# Tuning a helical minibinder against a Streptomyces NUDIX protein

The target was a NUDIX domain-containing protein from Streptomyces, possibly one domain of it: MTHSDIAHGQQPRTRVGALLLLTDLDGRLVLIQPRYKEGLFLVGGARHEDESPREAARRESREEIGVEVVPGRKLLDYYSPPNPRSGAEAGMNFVYDGGQLTEDQLDSITLGVDEVLAWDRIDESQLDHFTTEPHAVIFRAALEARQLSRHFDLEFARTSRGGLTLVHQADGHDDIPGLRGKRRAKGVA

The starting binder had 67 residues: MDREARIRDELFAEVSEVFSRNADAVLDTEDVEDESELSPEAKAVFDEIDEIFDRAYERFEAELAAA

Predicted starting complex, target first:
């Protein structure tokens, strides 16, 4: 089967989430407590029908924290499997670099109280105390991608108990040997 | 020490304890966007979380009104 064998409108539905990696000037993660999720999470949410993922991330920053953030480069993608308990379809989630917020921007945060209960800034070393293991993996990968100027491709699977576990991580630079002349990439020689 | 930061730390510790003792009920709710998608067990947990935050905000409002 090729992708030309699937008629338009017959492809599986997939949710698209768009998220922002935000930090303060000291590198602490700026995270929110969503109303229906366990633990702190990144600013962002599902795209609307007529919206690109970048437009969704920008809109969510206005709605959730009252600070409009223009997304930078994409740091990672992660696949979320379908959820048989909620009925949610599989998701593709994009994490964009949202940069560092100044103290003035942090002081101006105004939460969208219909969807967000609270926010905090969390040092990377404390993530396991404030969020779930799969989310901590995502946040650390996003920080690493920012730090190393890389992009990661992550895939999660659902465990027999219903949770999420990382089953694949790829670095987008590993499969481009022709770029080896620059030696900036961590390719295999 | 900053009283606001201490109160916030206590609030998140209380929230974290609720999630911890109900881990099985909320284990796979990461993609829920609407209350109707929750099991009754998960909904009860998130209702408790809502009440914790509601009480915290009521305390802050009362303190501001008294000032």
């Amino acid at each position: 089967m090729t992708h030309s064998d699937i008629a338009h409108g017959q492809q599986p539905r997939t949710r698209v989430g768009a998220l922002l990696l935000l930090t303060d000037l000291d590198g602490r993660l700026v995270l929110i407590q969503p109303r229906y999720k366990e633990g702190l999470f990144l600013v962002g949410g599902a795209r609307h029908e007529d919206e690109s993922p970048r437009e969704a991330a920008r809109r969510e920053s206005r709605e959730e924290i009252g600070v409009e953030v223009v997304p930078g480069r994409k740091l990672l993608d992660y696949y979320s499997p379908p959820n048989p308990r909620s009925g949610a379809e599989a998701g593709m989630n994009f994490v964009y670099d949202g940069g560092q917020l100044t103290e003035d921007q942090l002081d101006s945060i105004t939460l969208g109280v219909d969807e967000v209960l609270a926010w905090d800034r969390i040092d990377e070393s404390q993530l396991d105390h404030f969020t779930t293991e799969p989310h901590a993996v995502i946040f650390r990968a996003a920080l690493e991608a920012r730090q190393l100027s890389r992009h990661f491709d992550l895939e999660f699977a659902r465990t027999s108990r219903g949770g999420l576990t990382l089953v694949h991580q790829a670095d987008g630079h590993d499969d481009i040997p022709g770029l080896r002349g620059k030696r900036r990439a961590k390719g295999v020689a | 020490m900053d009283r606001e930061a201490r109160i916030r730390d206590e609030l998140f510790a209380e929230v974290s304890e609720v999630f911890s003792r109900n881990a099985d009920a909320v284990l796979d709710t990461e993609d829920v966007e609407d209350e109707s998608e929750l099991s009754p067990e998960a909904k009860a947990v998130f209702d408790e979380i809502d009440e914790i935050f509601d009480r915290a905000y009521e305390r802050f409002e009362a303190e501001l009104a008294a000032a």

The binder met the target with two helices and the loop between them. Helix 1 reached from target D120 and F130 to target N83 and R85, while helix 2 lay against target Q33, L117 and A118. Both helices and the loop touched the target's R35–E38 loop.

All structures and binding outcomes here are computed predictions, with no measured affinities behind them. Each mutant was made from, and compared with, the template, meaning the best design up to that point.

## Helix 2 and the connecting loop

The first mutant combined F46V and D50G. Binder F46 had rested against target Y36 and K37, and D50 had formed a salt bridge with target R35. The mutant was predicted to bind far worse and could not be placed reliably on the target. Valine offers less surface than phenylalanine and glycine tends to destabilize helices, so either could have been responsible.

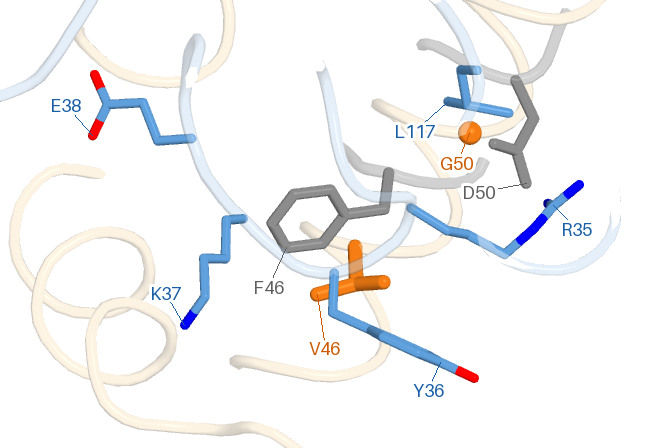
F46V and D50G are shown near target R35, Y36 and K37, with old side chains gray, new ones orange and target residues blue. These views use one predicted model apiece and draw its polar contacts as dashes; only those that persist from model to model count as bonds in the text.

Next came E33Y and D50A. Binder E33, in the loop, had only grazed target K37, while D50 had paired with target R35. Predicted binding improved, and this mutant became the template. Y33 lay against target R15, V16, G17 and A46 and hydrogen-bonded to target N93, while A50 touched target L117. The ring probably added useful packing, and alanine suits a helix, though their contributions were not separated. The D50 salt bridge was evidently dispensable here.

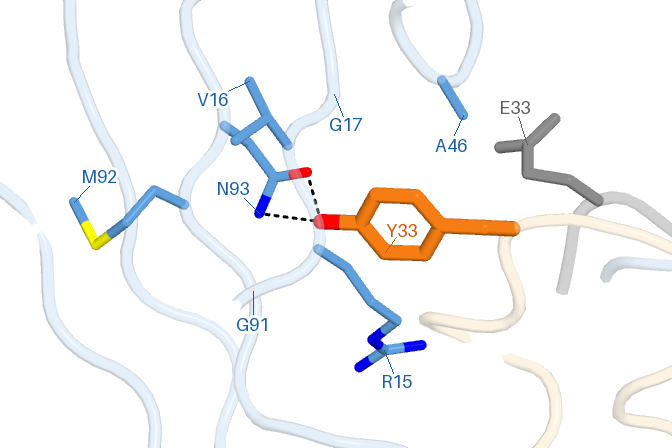
E33Y is shown among target R15, V16, G17, A46 and N93, with the old binder laid onto the new pose.

## Around the target's R35–E38 loop

V26K and E37Q changed a valine that had lightly touched target E38 and a glutamate that had formed a salt bridge with target R15. The pair was predicted to bind far worse. No dependable complex emerged, but adding a positive charge and removing a negative one may have been unfavorable at this arginine-rich site.

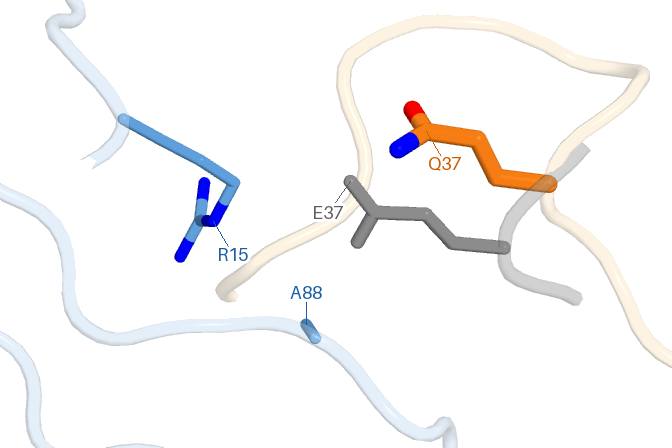
E37Q is shown beside target R15 and A88.

T29E was paired with F46Q. Binder T29 had hydrogen-bonded to the backbone of target E38, and F46 had covered target R35 through E38. Binding was predicted to be far worse, with the binder's position left uncertain. Glutamate may have been repelled by target E38, and glutamine lacks the flat face that phenylalanine had presented to this loop.

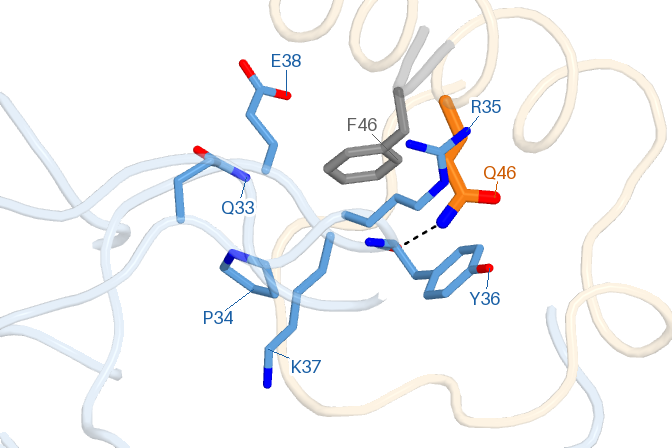
F46Q is shown against target residues Q33 through E38.

D28F and E30F replaced two acids on helix 1. D28 had a hydrogen bond to target N83, a salt bridge to target R85 and contact with target G162. E30 had hydrogen-bonded to target K37, T132, H135 and L164, largely through backbone atoms. This mutant was predicted to bind much worse and had no trustworthy bound structure. Bulky rings probably fitted poorly into this polar network.

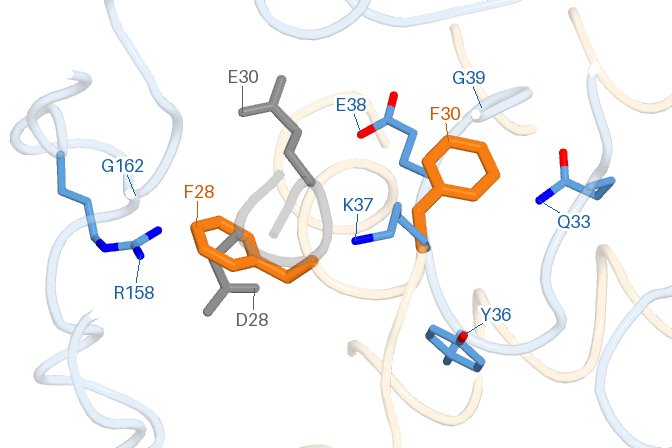
E30F and D28F are shown near target K37, E38, R158 and G162, with the mutant laid onto the template's pose.

## Along the two helices

In the mutant carrying S16L and F53N, the original serine had no lasting target partner, whereas the phenylalanine had leaned on target Q33, L117 and A118. The prediction was for far worse binding, without a reliable placement. Small, polar asparagine was probably a poor cover for that largely nonpolar patch, although S16L could also have contributed.

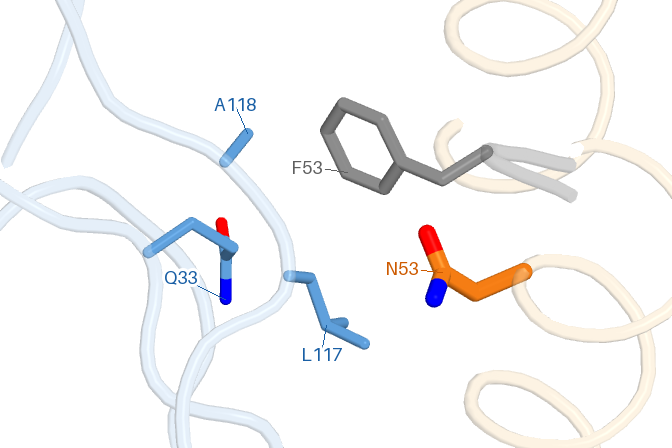
F53N is shown with target Q33, L117 and A118.

D9M altered a residue with no consistent target contact, and D28E lengthened the acid that had engaged target N83, R85 and G162. Together they were predicted to bind far worse. No credible complex was available to explain why, and neither mutation could be singled out.

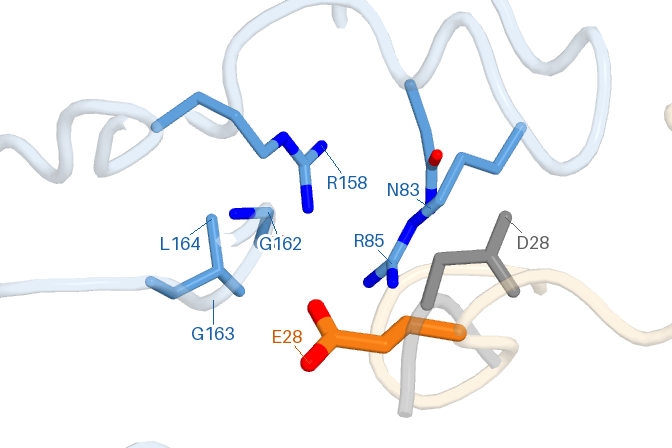
D28E is shown near target N83, R85, R158 and G162.

Y33E and A50E exchanged the tyrosine lying by target R15–G17, A46 and N93, and the alanine touching target L117, for glutamates. Predicted binding was about the same, so the template was kept. E33 only brushed target Y36, but E50 retained the L117 contact and formed a salt bridge with target R35, while binder D28 gained one with target R158. These gains may have offset the lost ring.

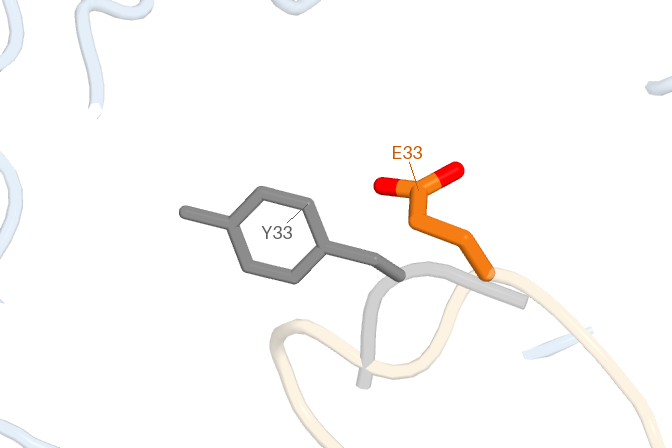
Y33E is shown with the old binder laid onto the new pose and no target residue close enough to draw.

R8M came with T29W. Binder R8 had skimmed target D120, and T29 had hydrogen-bonded to the backbone of target E38. The result was predicted to bind worse. M8 found no steady partner, and W29 spread over target K37, E38, F41 and T132 without that bond. Binder L27 lost contact with target G162 and G163, and D28 lost its bond to target N83, suggesting that the large ring disturbed its neighbors.

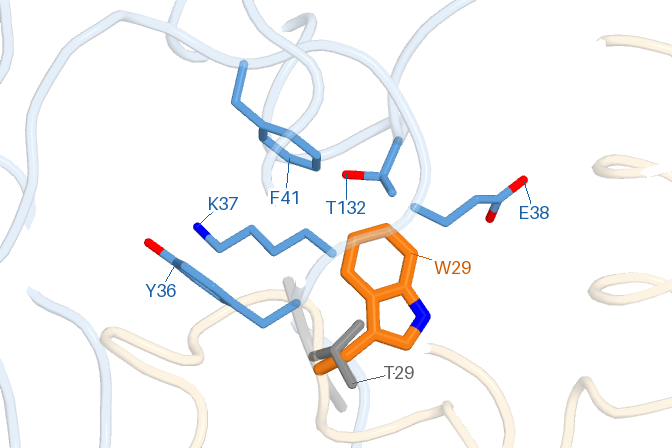
T29W is shown among target K37, E38, F41 and T132.

F12Y and F53Y each added a hydroxyl to a ring. F12 had touched target F130, and F53 had covered target Q33, L117 and A118. This mutant was predicted to bind far better and became the template. Y12 nestled against target L40, D120 and F130 and hydrogen-bonded to D120, while Y53 kept the old ring's partners. Tyrosine can preserve aromatic packing while reaching a polar group. The contacts pointed to Y12 as the likelier contributor, but neither mutation was tested alone.

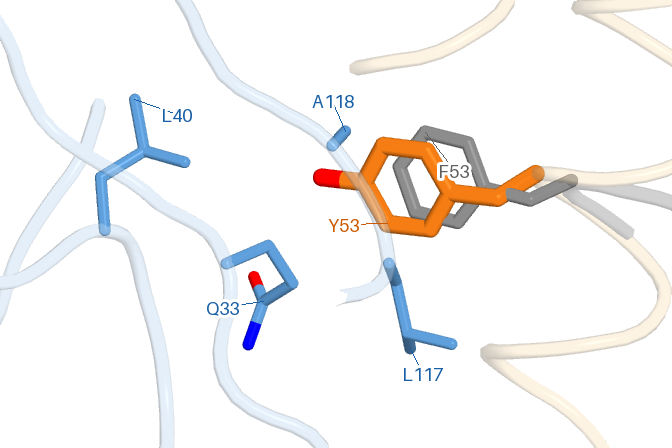
F53Y is shown with target Q33, L40, L117 and A118.

## The binder's loop and the end of helix 1

Y33D and L38A shortened two loop side chains. Y33 had contacted target R15–G17, A46 and N93, and L38 had rested on target Y36. Predicted binding worsened. D33 made only slight contact with target R15, and A38 had no stable partner. Binder E35 picked up a hydrogen bond and packing with target Y36, apparently too little to replace what was lost.

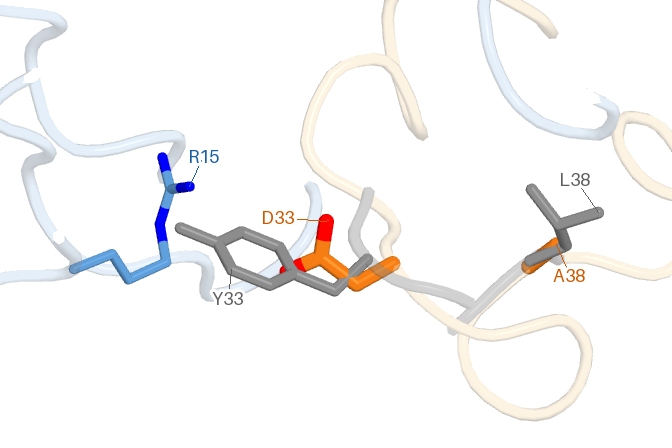
Y33D and L38A are shown with target R15, with the old binder laid onto the new pose.

V32A and D34S flanked the loop tyrosine. V32 had touched target Y36 and made a backbone hydrogen bond to target K37, while D34 had grazed target Y36. The mutant was predicted to bind better and was carried forward as the template. A32 kept the backbone bond and S34 the light contact. Binder D28 and T29 gained packing against target R85 and K37, respectively, while contacts with target R161 and L164 were lost. Smaller side chains may have let the loop settle, but the contacts gave no clear explanation.

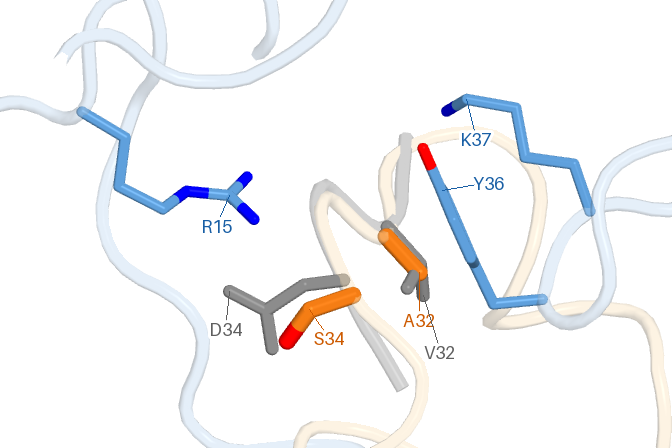
V32A and D34S are shown near target R15, Y36 and K37.

E30V was combined with A66R, at a position with no regular target contact. E30 had made backbone hydrogen bonds to target K37 and H135, bonded to target T132 and touched target P134. Predicted binding was essentially unchanged, and the template stayed. V30 preserved the backbone bonds and sat against target T132, H135 and L164, while R66 remained unengaged. Position 30 therefore seemed not to require a charge.

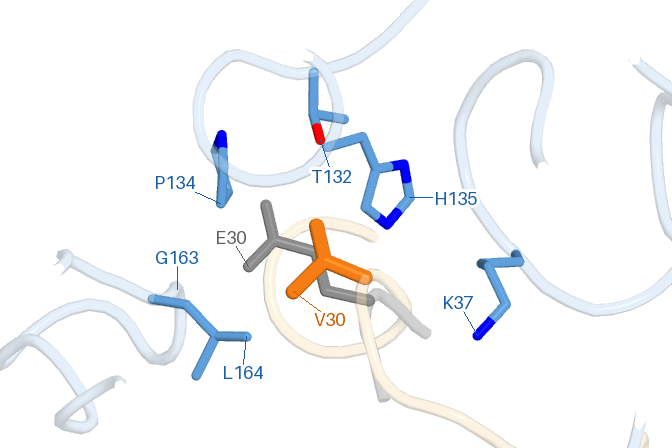
E30V is shown among target K37, T132, P134, H135 and L164.

## The patches at target R15 and L117

E37Q and Y53L removed the charge that had paired with target R15 and the ring that had covered target Q33, L117 and A118, by now with a hydrogen bond to Q33. Far worse binding was predicted. Q37 still hydrogen-bonded to target R15, but L53 made no lasting contact, and binder R8 and Y12 lost their bonds to target D120. Leucine probably lacked the ring's reach and shape, despite being hydrophobic.

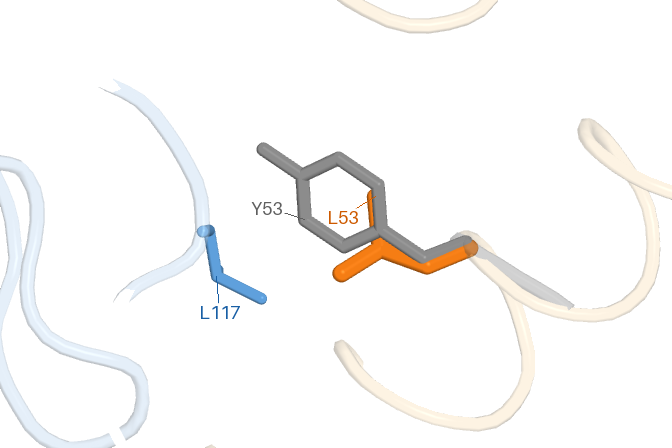
Y53L is shown near target L117, with the old binder laid onto the new pose.

R8K and Y33E followed. Binder R8 had formed a salt bridge with target D120, and Y33 had occupied its site by target R15–G17, A46 and N93. This combination was predicted to bind worse. K8 maintained the bridge, while E33 paired with target R15 and touched target A46. The new charge pair probably did not repay the lost packing and N93 bond, and unlike the earlier Y33E mutant, this one had no E50 that might compensate.

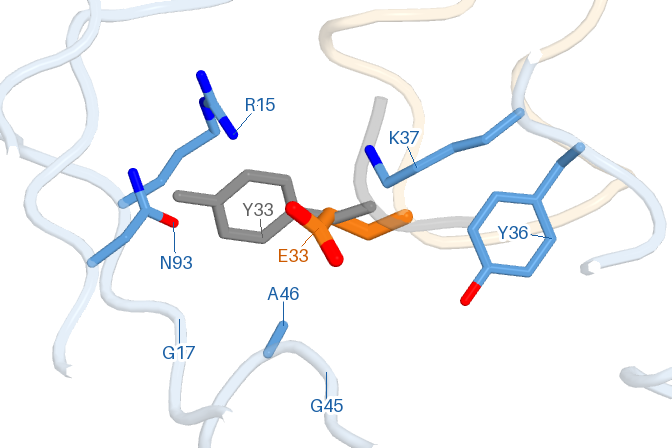
Y33E is shown among target R15, G17, A46 and N93.

S34W enlarged a residue in faint contact with target Y36, and Y53Q replaced the ring over target Q33, L117 and A118. The mutant was predicted to bind much worse, and its placement was unresolved. Tryptophan may have crowded the loop, but the result also matched those of the other mutants lacking a ring at position 53.

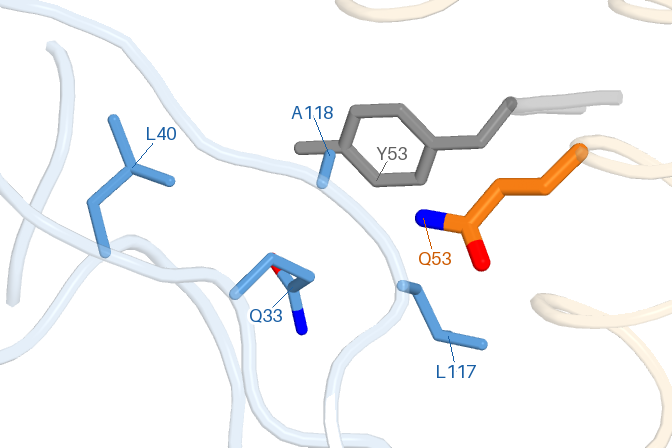
Y53Q is shown with target Q33, L40, L117 and A118.

## The contact face of helix 1

Y12I was made together with E30W. Y12 had engaged target L40, D120 and F130, and E30 had engaged target K37, T132, P134 and H135. Predicted binding was far worse. W30 kept the backbone bonds and lay against target P134, H135, I138 and L164, but I12 had no steady contact. Losing the tyrosine was a plausible cause, although binder V26, D28 and T29 also lost interactions, perhaps displaced by the tryptophan.

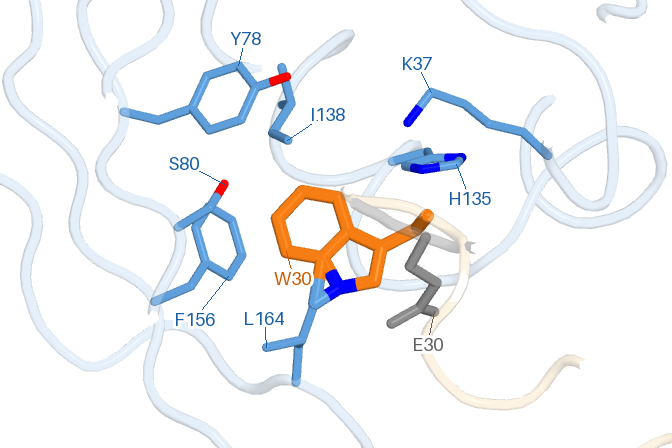
E30W is shown among target K37, H135, I138 and L164.

F19M and D28E changed a ring lying against target Q33 and E38 and the aspartate bonded to target N83 and R85. The pair was predicted to bind worse. M19 touched only target E38. E28 kept the salt bridge to target R85 and reached target S86, but its bond to target N83 now ran through the backbone. Both D28E mutants fared poorly, hinting that length mattered as well as charge, though each carried another mutation.

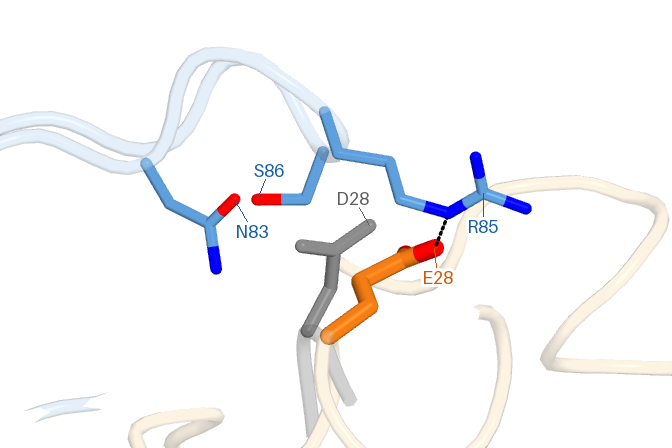
D28E is shown beside target N83, R85 and S86.

## What this target wants from a binder

The best design was the template left by V32A and D34S, which also carried F12Y, E33Y, D50A and F53Y. It was predicted to bind far better than the start, with a confidently modelled interface.

Its sequence was: MDREARIRDELYAEVSEVFSRNADAVLDTEDAYSESELSPEAKAVFDEIAEIYDRAYERFEAELAAA

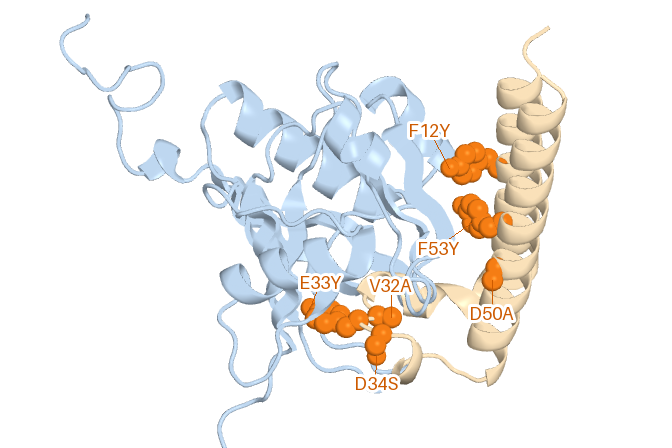
The whole final complex is shown with the target pale blue, the binder pale orange and the side chains that differ from the start as orange spheres.

Because mutations came in pairs, lessons about single positions remain inferences. The predictions favored aromatic rings at binder positions 12 and 53, especially tyrosines, which covered target L40 and F130 and target L117 and A118 while bonding to target D120 and Q33, respectively. They also favored keeping binder F19, L38 and F46 around the target's R35–E38 loop. Tyrosine suited binder position 33, beside target R15–G17 and N93, although glutamate there was tolerated when paired with E50.

Among the binder's polar residues, the predictions favored D28 against target N83 and R85, T29 against the backbone of target E38, and E37 near target R15. Binder position 30 accepted glutamate or valine, and small side chains served at 32, 34 and 50. The changes to avoid, judging by predicted binding, were removing the rings at 12, 46 or 53, putting bulky aromatics at 28 through 30, lengthening D28 and, possibly, introducing glycine into helix 2.